Designing a minibinder against a Streptomyces PP2C phosphatase

A site that places acidic side chains near exposed leucines and prolines poses two chemical problems. A binder has to compensate the carboxylates for any water it displaces, and it has to cover the nonpolar surface with side chains of matching shape. Here such a site lay on a PP2C family protein-serine/threonine phosphatase from Streptomyces, and the binder was a 74-residue miniprotein.

Target sequence: MPLLNGTERLGVLRLTTQADDARTRENMELLASLIALIIVSKRQSSDSYARLMRTEPLNIAAEMQWHLMPPPTYADSRVAISAAMEPATHASGDAYDYATAGSVVHVSIFDAMGHDTAAGLTAALAMGTCRNTRRQGGSLLDIGEAVENALIKQYGRTRYVTGVLADLDTDTGVLSWVNRGHLPPVLIRDGRSSSQLSCKPAHPMGTALGLKATMCREQLEPGDRIVFYTDGITEARGNGDTELGVERFTDFLIRHHTDGLPVPETLRRLIHTLLHYHDGRLQDDATILICQWLGPADAPTADETDRT

Starting binder sequence: GIDKIVPLTREALRIMAGNPPDTNLSDDELKEIINRVADIDDADEGAAVVKQYLPKRRQTFLRSLYYFVKDKLQ

Predicted complex (target, then binder):
Amino acid sequence: MPLLNGTERLGVLRLTTQADDARTRENMELLASLIALIIVSKRQSSDSYARLMRTEPLNIAAEMQWHLMPPPTYADSRVAISAAMEPATHASGDAYDYATAGSVVHVSIFDAMGHDTAAGLTAALAMGTCRNTRRQGGSLLDIGEAVENALIKQYGRTRYVTGVLADLDTDTGVLSWVNRGHLPPVLIRDGRSSSQLSCKPAHPMGTALGLKATMCREQLEPGDRIVFYTDGITEARGNGDTELGVERFTDFLIRHHTDGLPVPETLRRLIHTLLHYHDGRLQDDATILICQWLGPADAPTADETDRT
Amino acid sequence: GIDKIVPLTREALRIMAGNPPDTNLSDDELKEIINRVADIDDADEGAAVVKQYLPKRRQTFLRSLYYFVKDKLQ
């Protein structure tokens, strides 16, 4: 199968599969397109391409997901981002993304239906479409529609992805977001209080059920933490064989903050705790991303001096 | 009316769930869901009502059906 980026030919992908039905062929075509996106987005790493060529077909989806997602930690003077993802299987149906463009930080989280290779490919399509639309200047509303259209084109209306798409203006602290059938993010303030960032959601991307998306806005304060997460976090069994739930999950985060634990370590301990109660294997993919706004920058750059 | 919302709700269930038997609700059950959530504005409370009819479904599924029904009632 050819690897194409628009009119650019990147190479040829050879796949060996045990099945040759229409669904398997569609998945292999999608895989080739997503590998091309990885190559373009990661052009400084030739090892990524060589590794994909040697991987068994089921492992290609897992390799793609790990290469598409940004590093689990990022920090600059305005924002700190920490993520953790524990897949239930080799290929996760969850994905997260973040990127910076000037003073704006994009954050997104995706939860694709199912726990198989197809769910991993579905999540990767949503994330890749989100990146492409964002790089073309699309709004958060445009991104939601582009992902929906890409999923319908690939799967009809048989697969969907829930998600939250967000932009944080790090100069002002204004968070803008769109909810596509996902759990509301949690705002943690002063390391003591939590609230949900409620926004009337559109339906999951790929369902075409017609509910219009709403762009919501929230003014953050310096030090605020926005918590994005998937069902696998809150539906995991905690102590006493009951679901952890949003309240106990957020209490865990607040307590470790009060104890002075860094966020990346807090997330590692959360995942370790969940795995402990599940005998080392979760029943569902579990993903969490925390974005902390540190406040506006102190000094202008040369470009920010008044030249008008 | 409610008679028009029932078949739309059934189609939404089919799209979101595929064909599993646990989502094969009767028209009377769908009417009950629609009537019971009509005055509920809290999504978690609405999802709890839906859960009584679909106890095996995840919270995101339950909330999505609640929002679909609320949208059609407007």
């Amino acid at each position: 199968m050819p690897l194409l980026n628009g009119t650019e030919r990147l190479g040829v992908l050879r796949l060996t599969t045990q099945a040759d039905d229409a669904r398997t062929r569609e998945n292999m075509e999608l895989l080739a397109s997503l590998i091309a996106l990885i190559i373009v987005s990661k052009r400084q790493s030739s090892d990524s391409y060589a590794r994909l060529m040697r991987t068994e077909p089921l492992n290609i989806a897992a390799e793609m997901q790990w290469h598409l997602m940004p590093p689990p930690t990022y920090a600059d003077s305005r924002v700190a981002i920490s993520a953790a993802m524990e897949p239930a299987t080799h290929a996760s149906g969850d994905a997260y993304d973040y990127a910076t463009a000037g003073s704006v930080v994009h954050v997104s989280i995706f939860d694709a239906m199912g726990h198989d290779t197809a769910a991993g490919l579905t999540a990767a399509l949503a994330m890749g479409t989100c990146r492409n639309t964002r790089r073309q200047g699309g709004s958060l509303l445009d991104i939601g529609e582009a992902v929906e259209n890409a999923l319908i084109k690939q799967y009809g209306r048989t697969r969907y992805v829930t998600g939250v798409l967000a932009d944080l203006d790090t100069d002002t602290g204004v968070l803008s977001w769109v909810n596509r059938g996902h759990l509301p993010p949690v705002l943690i303030r002063d390391g003591r209080s939590s609230s949900q960032l409620s926004c009337k959601p559109a339906h999951p991307m790929g369902t075409a059920l017609g509910l219009k998306a709403t762009m919501c806005r929230e003014q953050l304060e310096p030090g605020d933490r926005i918590v994005f997460y998937t069902d696998g976090i809150t539906e995991a069994r905690g102590n006493g064989d009951t679901e952890l739930g949003v309240e106990r999950f957020t209490d865990f985060l607040i307590r470790h903050h009060t104890d002075g634990l860094p966020v990346p370590e807090t997330l590692r301990r959360l995942i370790h705790t969940l795995l402990h109660y599940h005998d080392g294997r979760l029943q569902d993919d579990a993903t969490i991303l925390i974005c902390q706004w540190l406040g506006p920058a102190d000094a202008p750059t040369a470009d920010e001096t008044d030249r008008t | 009316g409610i008679d028009k919302i029932v078949p739309l709700t059934r189609e939404a269930l089919r799209i979101m769930a595929g064909n599993p038997p646990d989502t094969n609700l009767s028209d009377d059950e769908l009417k009950e869901i629609i009537n019971r959530v009509a005055d509920i504005d809290d999504a978690d409370e609405g999802a709890a009502v839906v859960k009584q009819y679909l106890p095996k479904r995840r919270q995101t599924f339950l909330r999505s059906l609640y929002y679909f029904v609320k949208d059609k009632l407007q």

All structures and outcomes were computed rather than measured, so every effect on binding is a prediction.

At the start, binder helix 1 lay against target loop residues R157, Y160, T207 and L209. Helix 4 ran from the target's D231 and L183 to its P201, L209 and L211, while binder loop residue R58 formed salt bridges with target D231, E235 and D284. Each design below added one mutation to the parent, meaning the best design so far, and was compared with it.

Design 1. T60->Y, in helix 4, was predicted to be severely damaging. Threonine had rested against target L183 and hydrogen-bonded to D231. With tyrosine, the binder could not be placed reliably, so there were no new contacts to interpret. The ring was probably too large for the space.

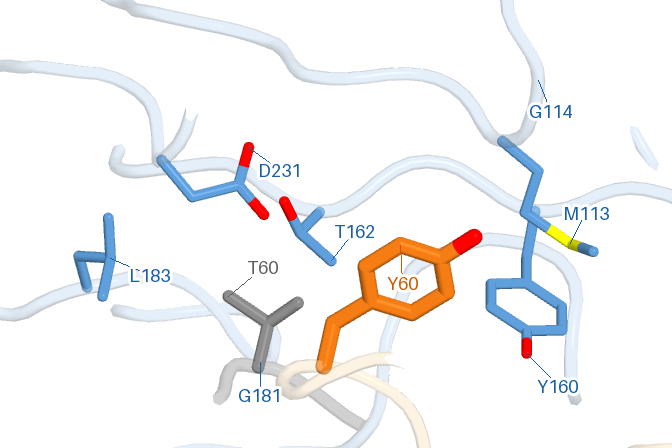
T60->Y near target T162, L183 and D231, with the old side chain gray, the new one orange and target residues blue. Only one of the repeated predictions is pictured each time, with dashes for its possible hydrogen bonds; a bond that most other predictions lack is treated as absent in the text.

Design 2. M16->Y, in helix 1, made the modelled interaction weaker. Tyrosine kept the backbone hydrogen bond to target Y160 and the contact with L209, reached P204 and T207, and hydrogen-bonded to H203. Binder I15, however, lost touch with target R157. Accommodating the ring may have cost more than the added contacts returned.

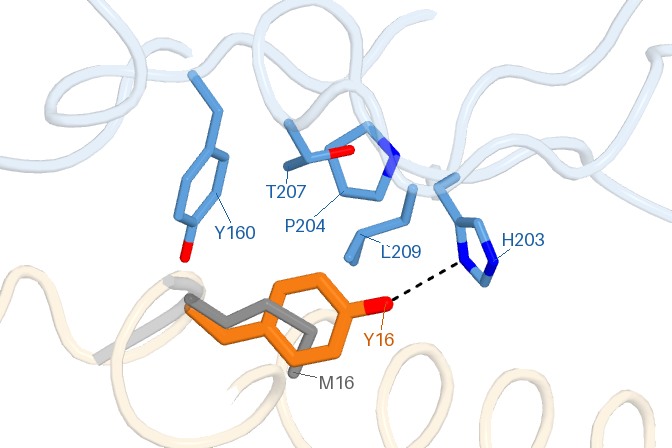
M16->Y beside target Y160, H203, P204, T207 and L209.

Design 3. Y67->L, in helix 4, brought a large predicted loss. Both side chains lay against target P201, and binder S64 even gained a hydrogen bond to target H203, so the contacts alone did not explain it. Aromatic faces stack well on proline rings, which leucine plausibly could not imitate.

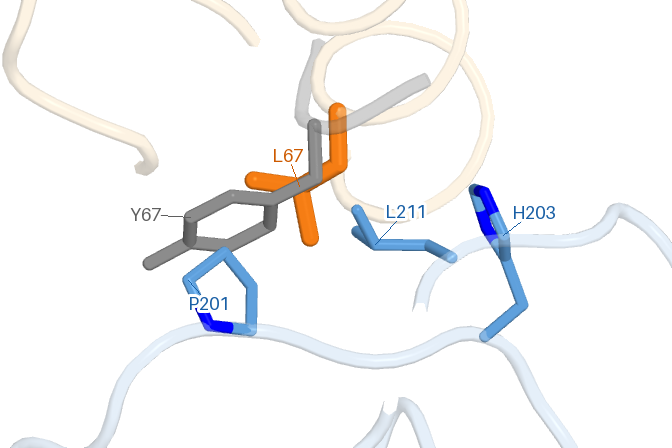
Y67->L with target P201, H203 and L211.

Design 4. With Q59->Y, in helix 4, the design was less likely to bind, by the model. Tyrosine preserved glutamine's contact with target L183 and added a backbone hydrogen bond to E235. Nothing in these contacts accounted for the decline.

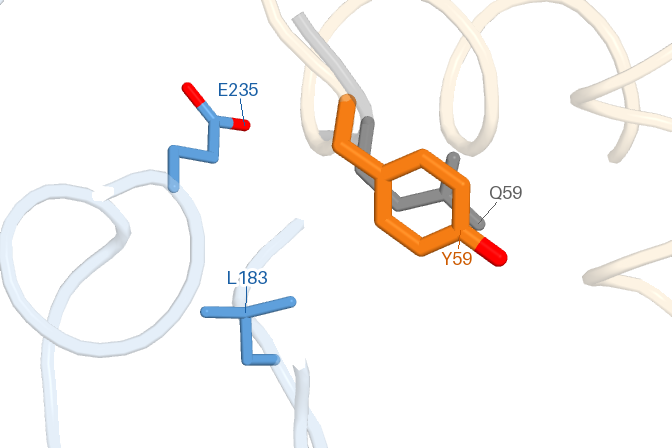
Q59->Y near target L183 and E235.

Design 5. F68->Q, in helix 4, was predicted to be harmful. Phenylalanine had touched target H203 and L209, whereas glutamine reached only H203. A polar amide was presumably a poor replacement for a broad ring beside an exposed leucine.

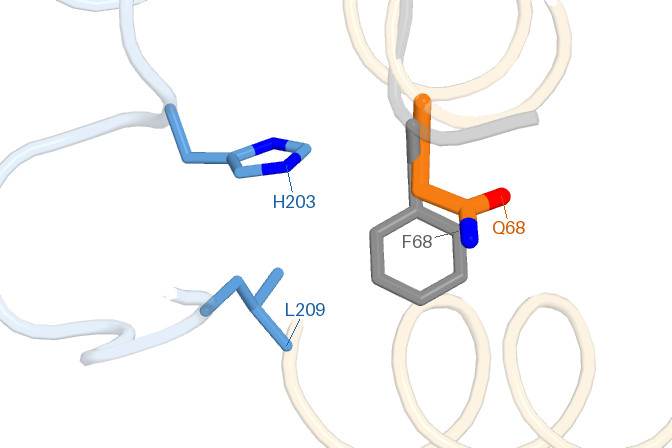
F68->Q alongside target H203 and L209.

Design 6. I15->Y, in helix 1, left the design far less likely to bind, by the model. Isoleucine had nestled against target R157 and T207, but the mutant had no dependable bound arrangement. A long, rigid ring may not have fitted where the compact branched chain sat.

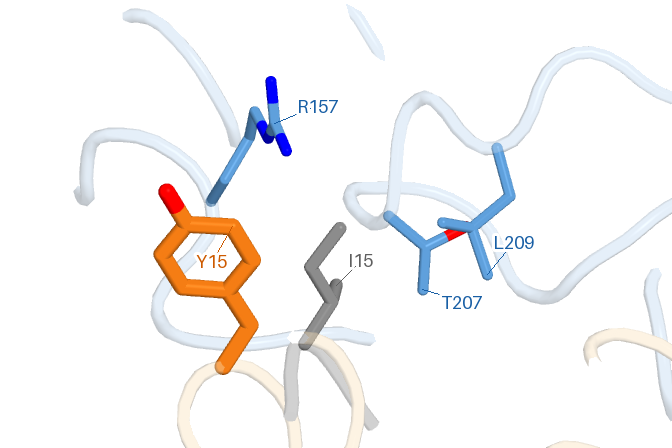
I15->Y with target R157, T207 and L209.

Design 7. A12->V, in helix 1, gave a predicted loss. Valine touched target L209, as alanine had. Elsewhere, binder M16 gained packing against target Y160, while binder F68 lost its contact with L209. The extra methyl groups may have crowded the spot where both helices met the same leucine.

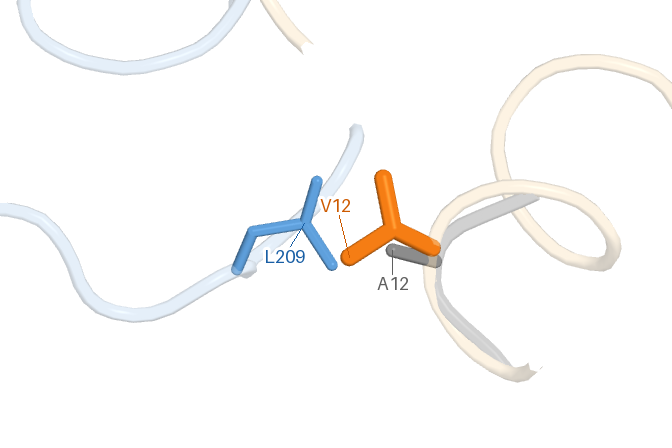
A12->V next to target L209.

Design 8. After T60->H, the modelled interaction became much weaker. Histidine leaned on target T162, giving up both the packing with L183 and the hydrogen bond to D231. Although also a hydrogen-bond donor, its ring apparently could not reproduce the geometry of threonine's hydroxyl.

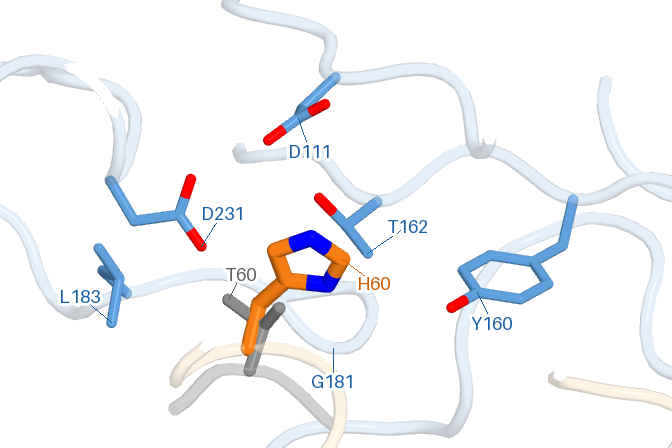
T60->H among target D111, T162, L183 and D231.

Design 9. M16->L was predicted to be advantageous. Leucine retained the backbone hydrogen bond to target Y160 and the contact with L209, and added packing against Y160 and P204, although binder I15 let go of target R157. Its forked end seemed to fill this nonpolar patch without tyrosine's bulk. This design became the parent.

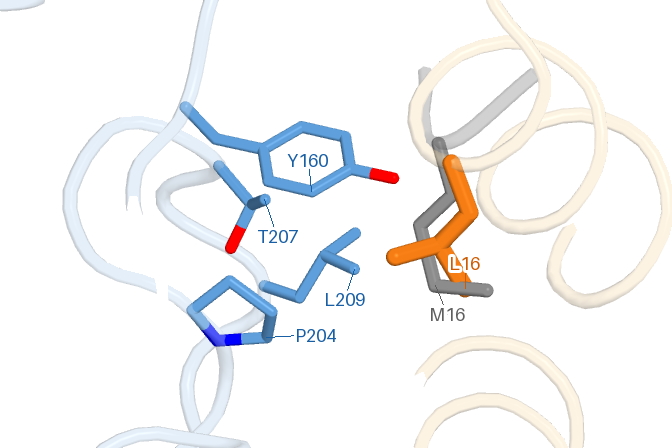
M16->L among target Y160, P204, T207 and L209.

Design 10. F68->L weakened the modelled interaction. Leucine still met target H203 and L209, and binder I15 regained target R157, so no missing partner explained the result. Taken with the glutamine variant, it suggested that the ring's size or flatness mattered beyond simple hydrophobicity.

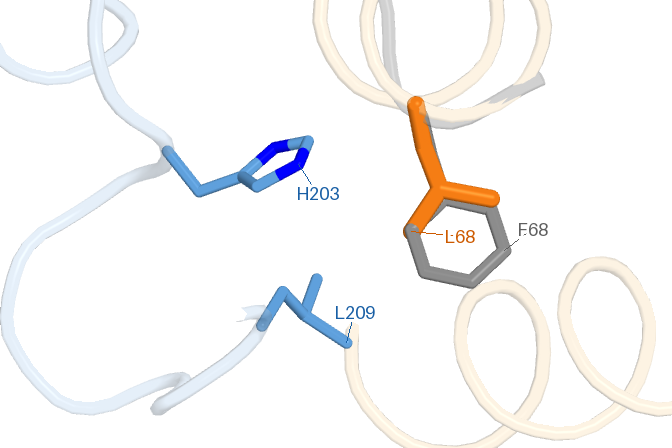
F68->L beside target H203 and L209.

Design 11. S64->N, in helix 4, produced a predicted gain. Serine had only grazed target G181, H203 and P204. Asparagine settled against G181 and P204 and hydrogen-bonded to the G181 backbone, so its longer reach probably bridged a gap. Binder I15 also recovered target R157, while binder T60 and F68 lost contact with target H182 and H203, respectively. The parent now carried both L16 and N64.

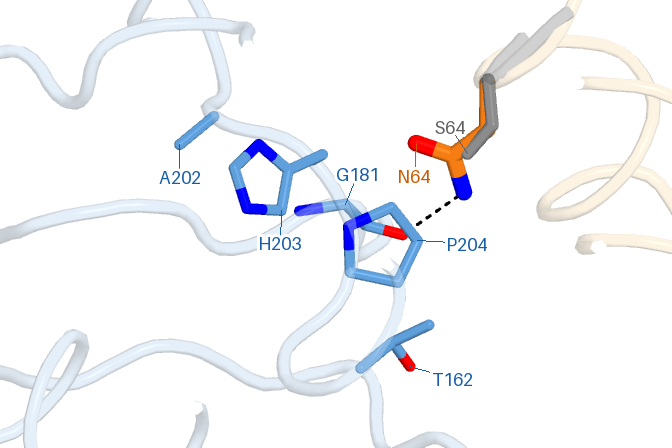
S64->N near target G181, H203 and P204.

Design 12. D71->Q, in helix 4, was predicted to be damaging. Either residue lay against target L211, and binder F68 regained target H203. The contacts left the loss unexplained, though aspartate's charge or shorter length may have mattered.

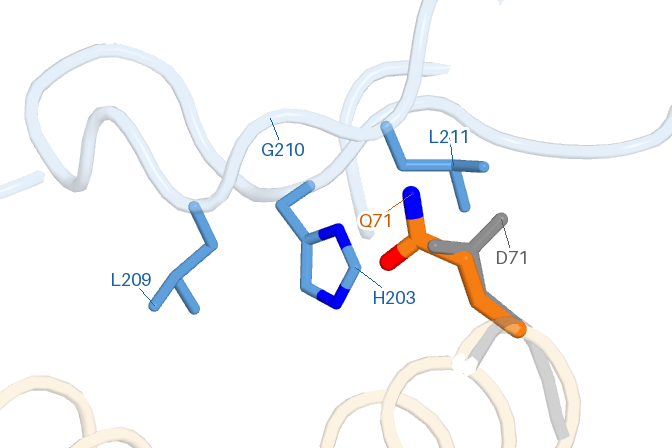
D71->Q with target H203, L209, G210 and L211.

Design 13. L16->I caused a large predicted loss. Isoleucine held the backbone hydrogen bond to target Y160 and the packing with Y160 and L209, but missed P204, while binder F68 picked up target H203. Branching next to the backbone probably spoiled the fit. Reaching P204 could not be the whole story, since tyrosine had reached it too.

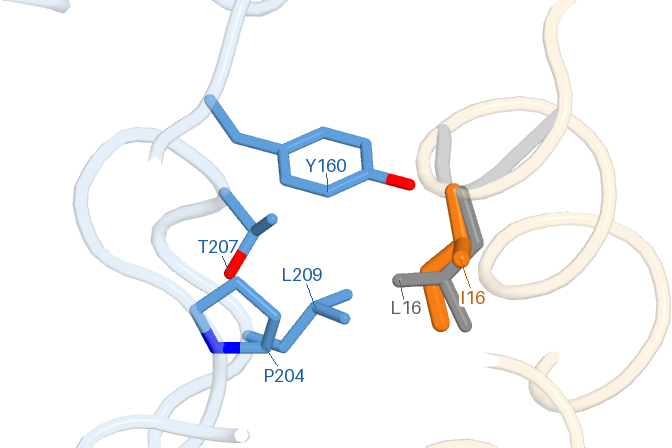
L16->I beside target Y160, P204, T207 and L209.

Design 14. E11->G, in helix 1, made binding less likely, by the model. Glutamate had only brushed target R157, and glycine made no lasting contact. Binder I15 also lost R157, while binder F68 gained target H203. Glycine may have loosened the helix, removed a weak attraction to the arginine, or both.

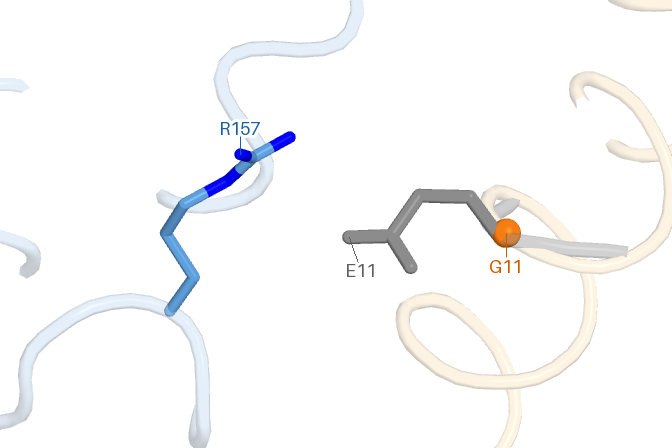
E11->G near target R157.

Design 15. F68->Y was predicted to be tolerated, faring about the same as the parent. Tyrosine kept the contact with target L209 and added L211, while binder I15 lost target R157. This fitted a preference for an aromatic ring here. With no clear gain, F68 was retained.

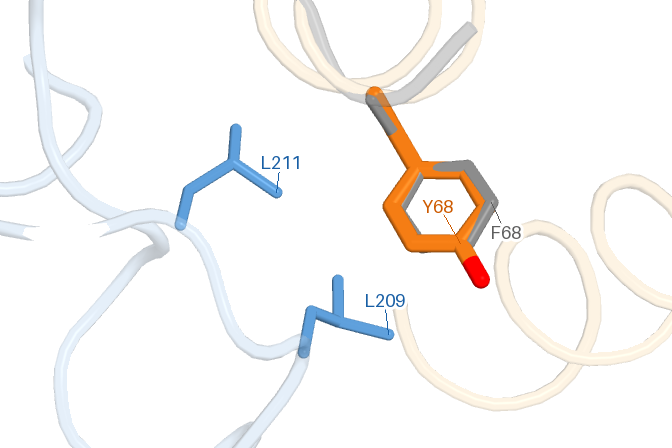
F68->Y alongside target L209 and L211.

Design 16. T60->E was predicted to be harmful. In the parent, threonine touched target L183 and D231 and made both side-chain and backbone hydrogen bonds with D231. Glutamate instead contacted T162, H182 and L183, hydrogen-bonding to the first two and to the backbone of the third. It also brought negative charge close to target D111 and D231, and that repulsion probably outweighed the new bonds. Meanwhile, binder F68 gained target H203 and binder I15 lost target R157.

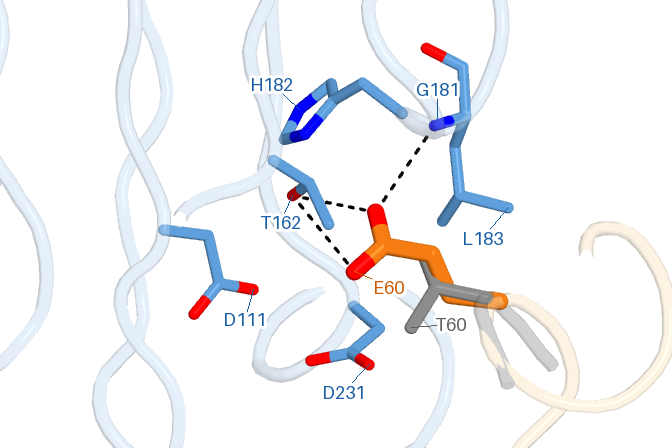
T60->E among target D111, T162, H182, L183 and D231.

The best overall was design 11, carrying M16->L and S64->N. Its interface was predicted with confidence, and its modelled interaction was much stronger than that of the starting binder.

Final binder sequence: GIDKIVPLTREALRILAGNPPDTNLSDDELKEIINRVADIDDADEGAAVVKQYLPKRRQTFLRNLYYFVKDKLQ

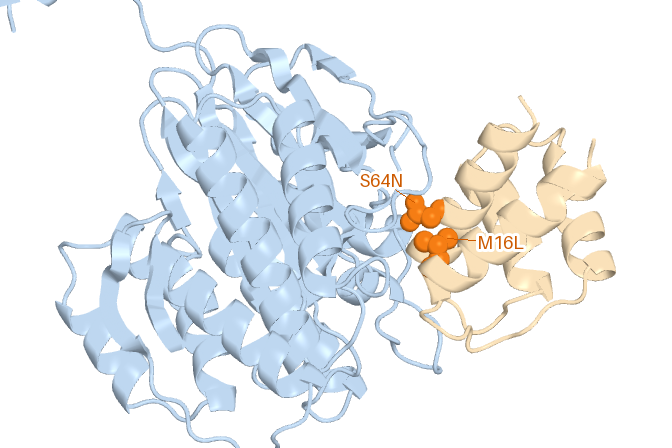
The final complex, with the target pale blue, the binder pale orange and the side chains from M16->L and S64->N as orange spheres.

On binder helix 1, the predictions favored closely fitted aliphatic side chains: leucine at 16 against target Y160, P204 and L209, isoleucine at 15 against R157 and T207, and a small alanine at 12. On helix 4, they favored compact polar residues where hydrogen-bond partners lay, with threonine at 60 for target D231 and asparagine at 64 for the G181 backbone. Farther along, they preferred aromatic rings, with tyrosine at 67 on target P201 and phenylalanine or tyrosine at 68 on L209.

Binder Q59 and D71 each fared better than the one replacement tried. Binder R58, paired with the acidic cluster, and R63, against target P184, completed the modelled interface, but neither was varied.

The predictions disfavored rings or negative charge at binder position 60, tyrosine at 15, 16 or 59, branching near the backbone at 12 or 16, glycine at 11, and removal of the ring at 67 or 68. Several mutations added contacts yet weakened the modelled interaction, so matching shape and charge appeared to matter more than touching more of the target.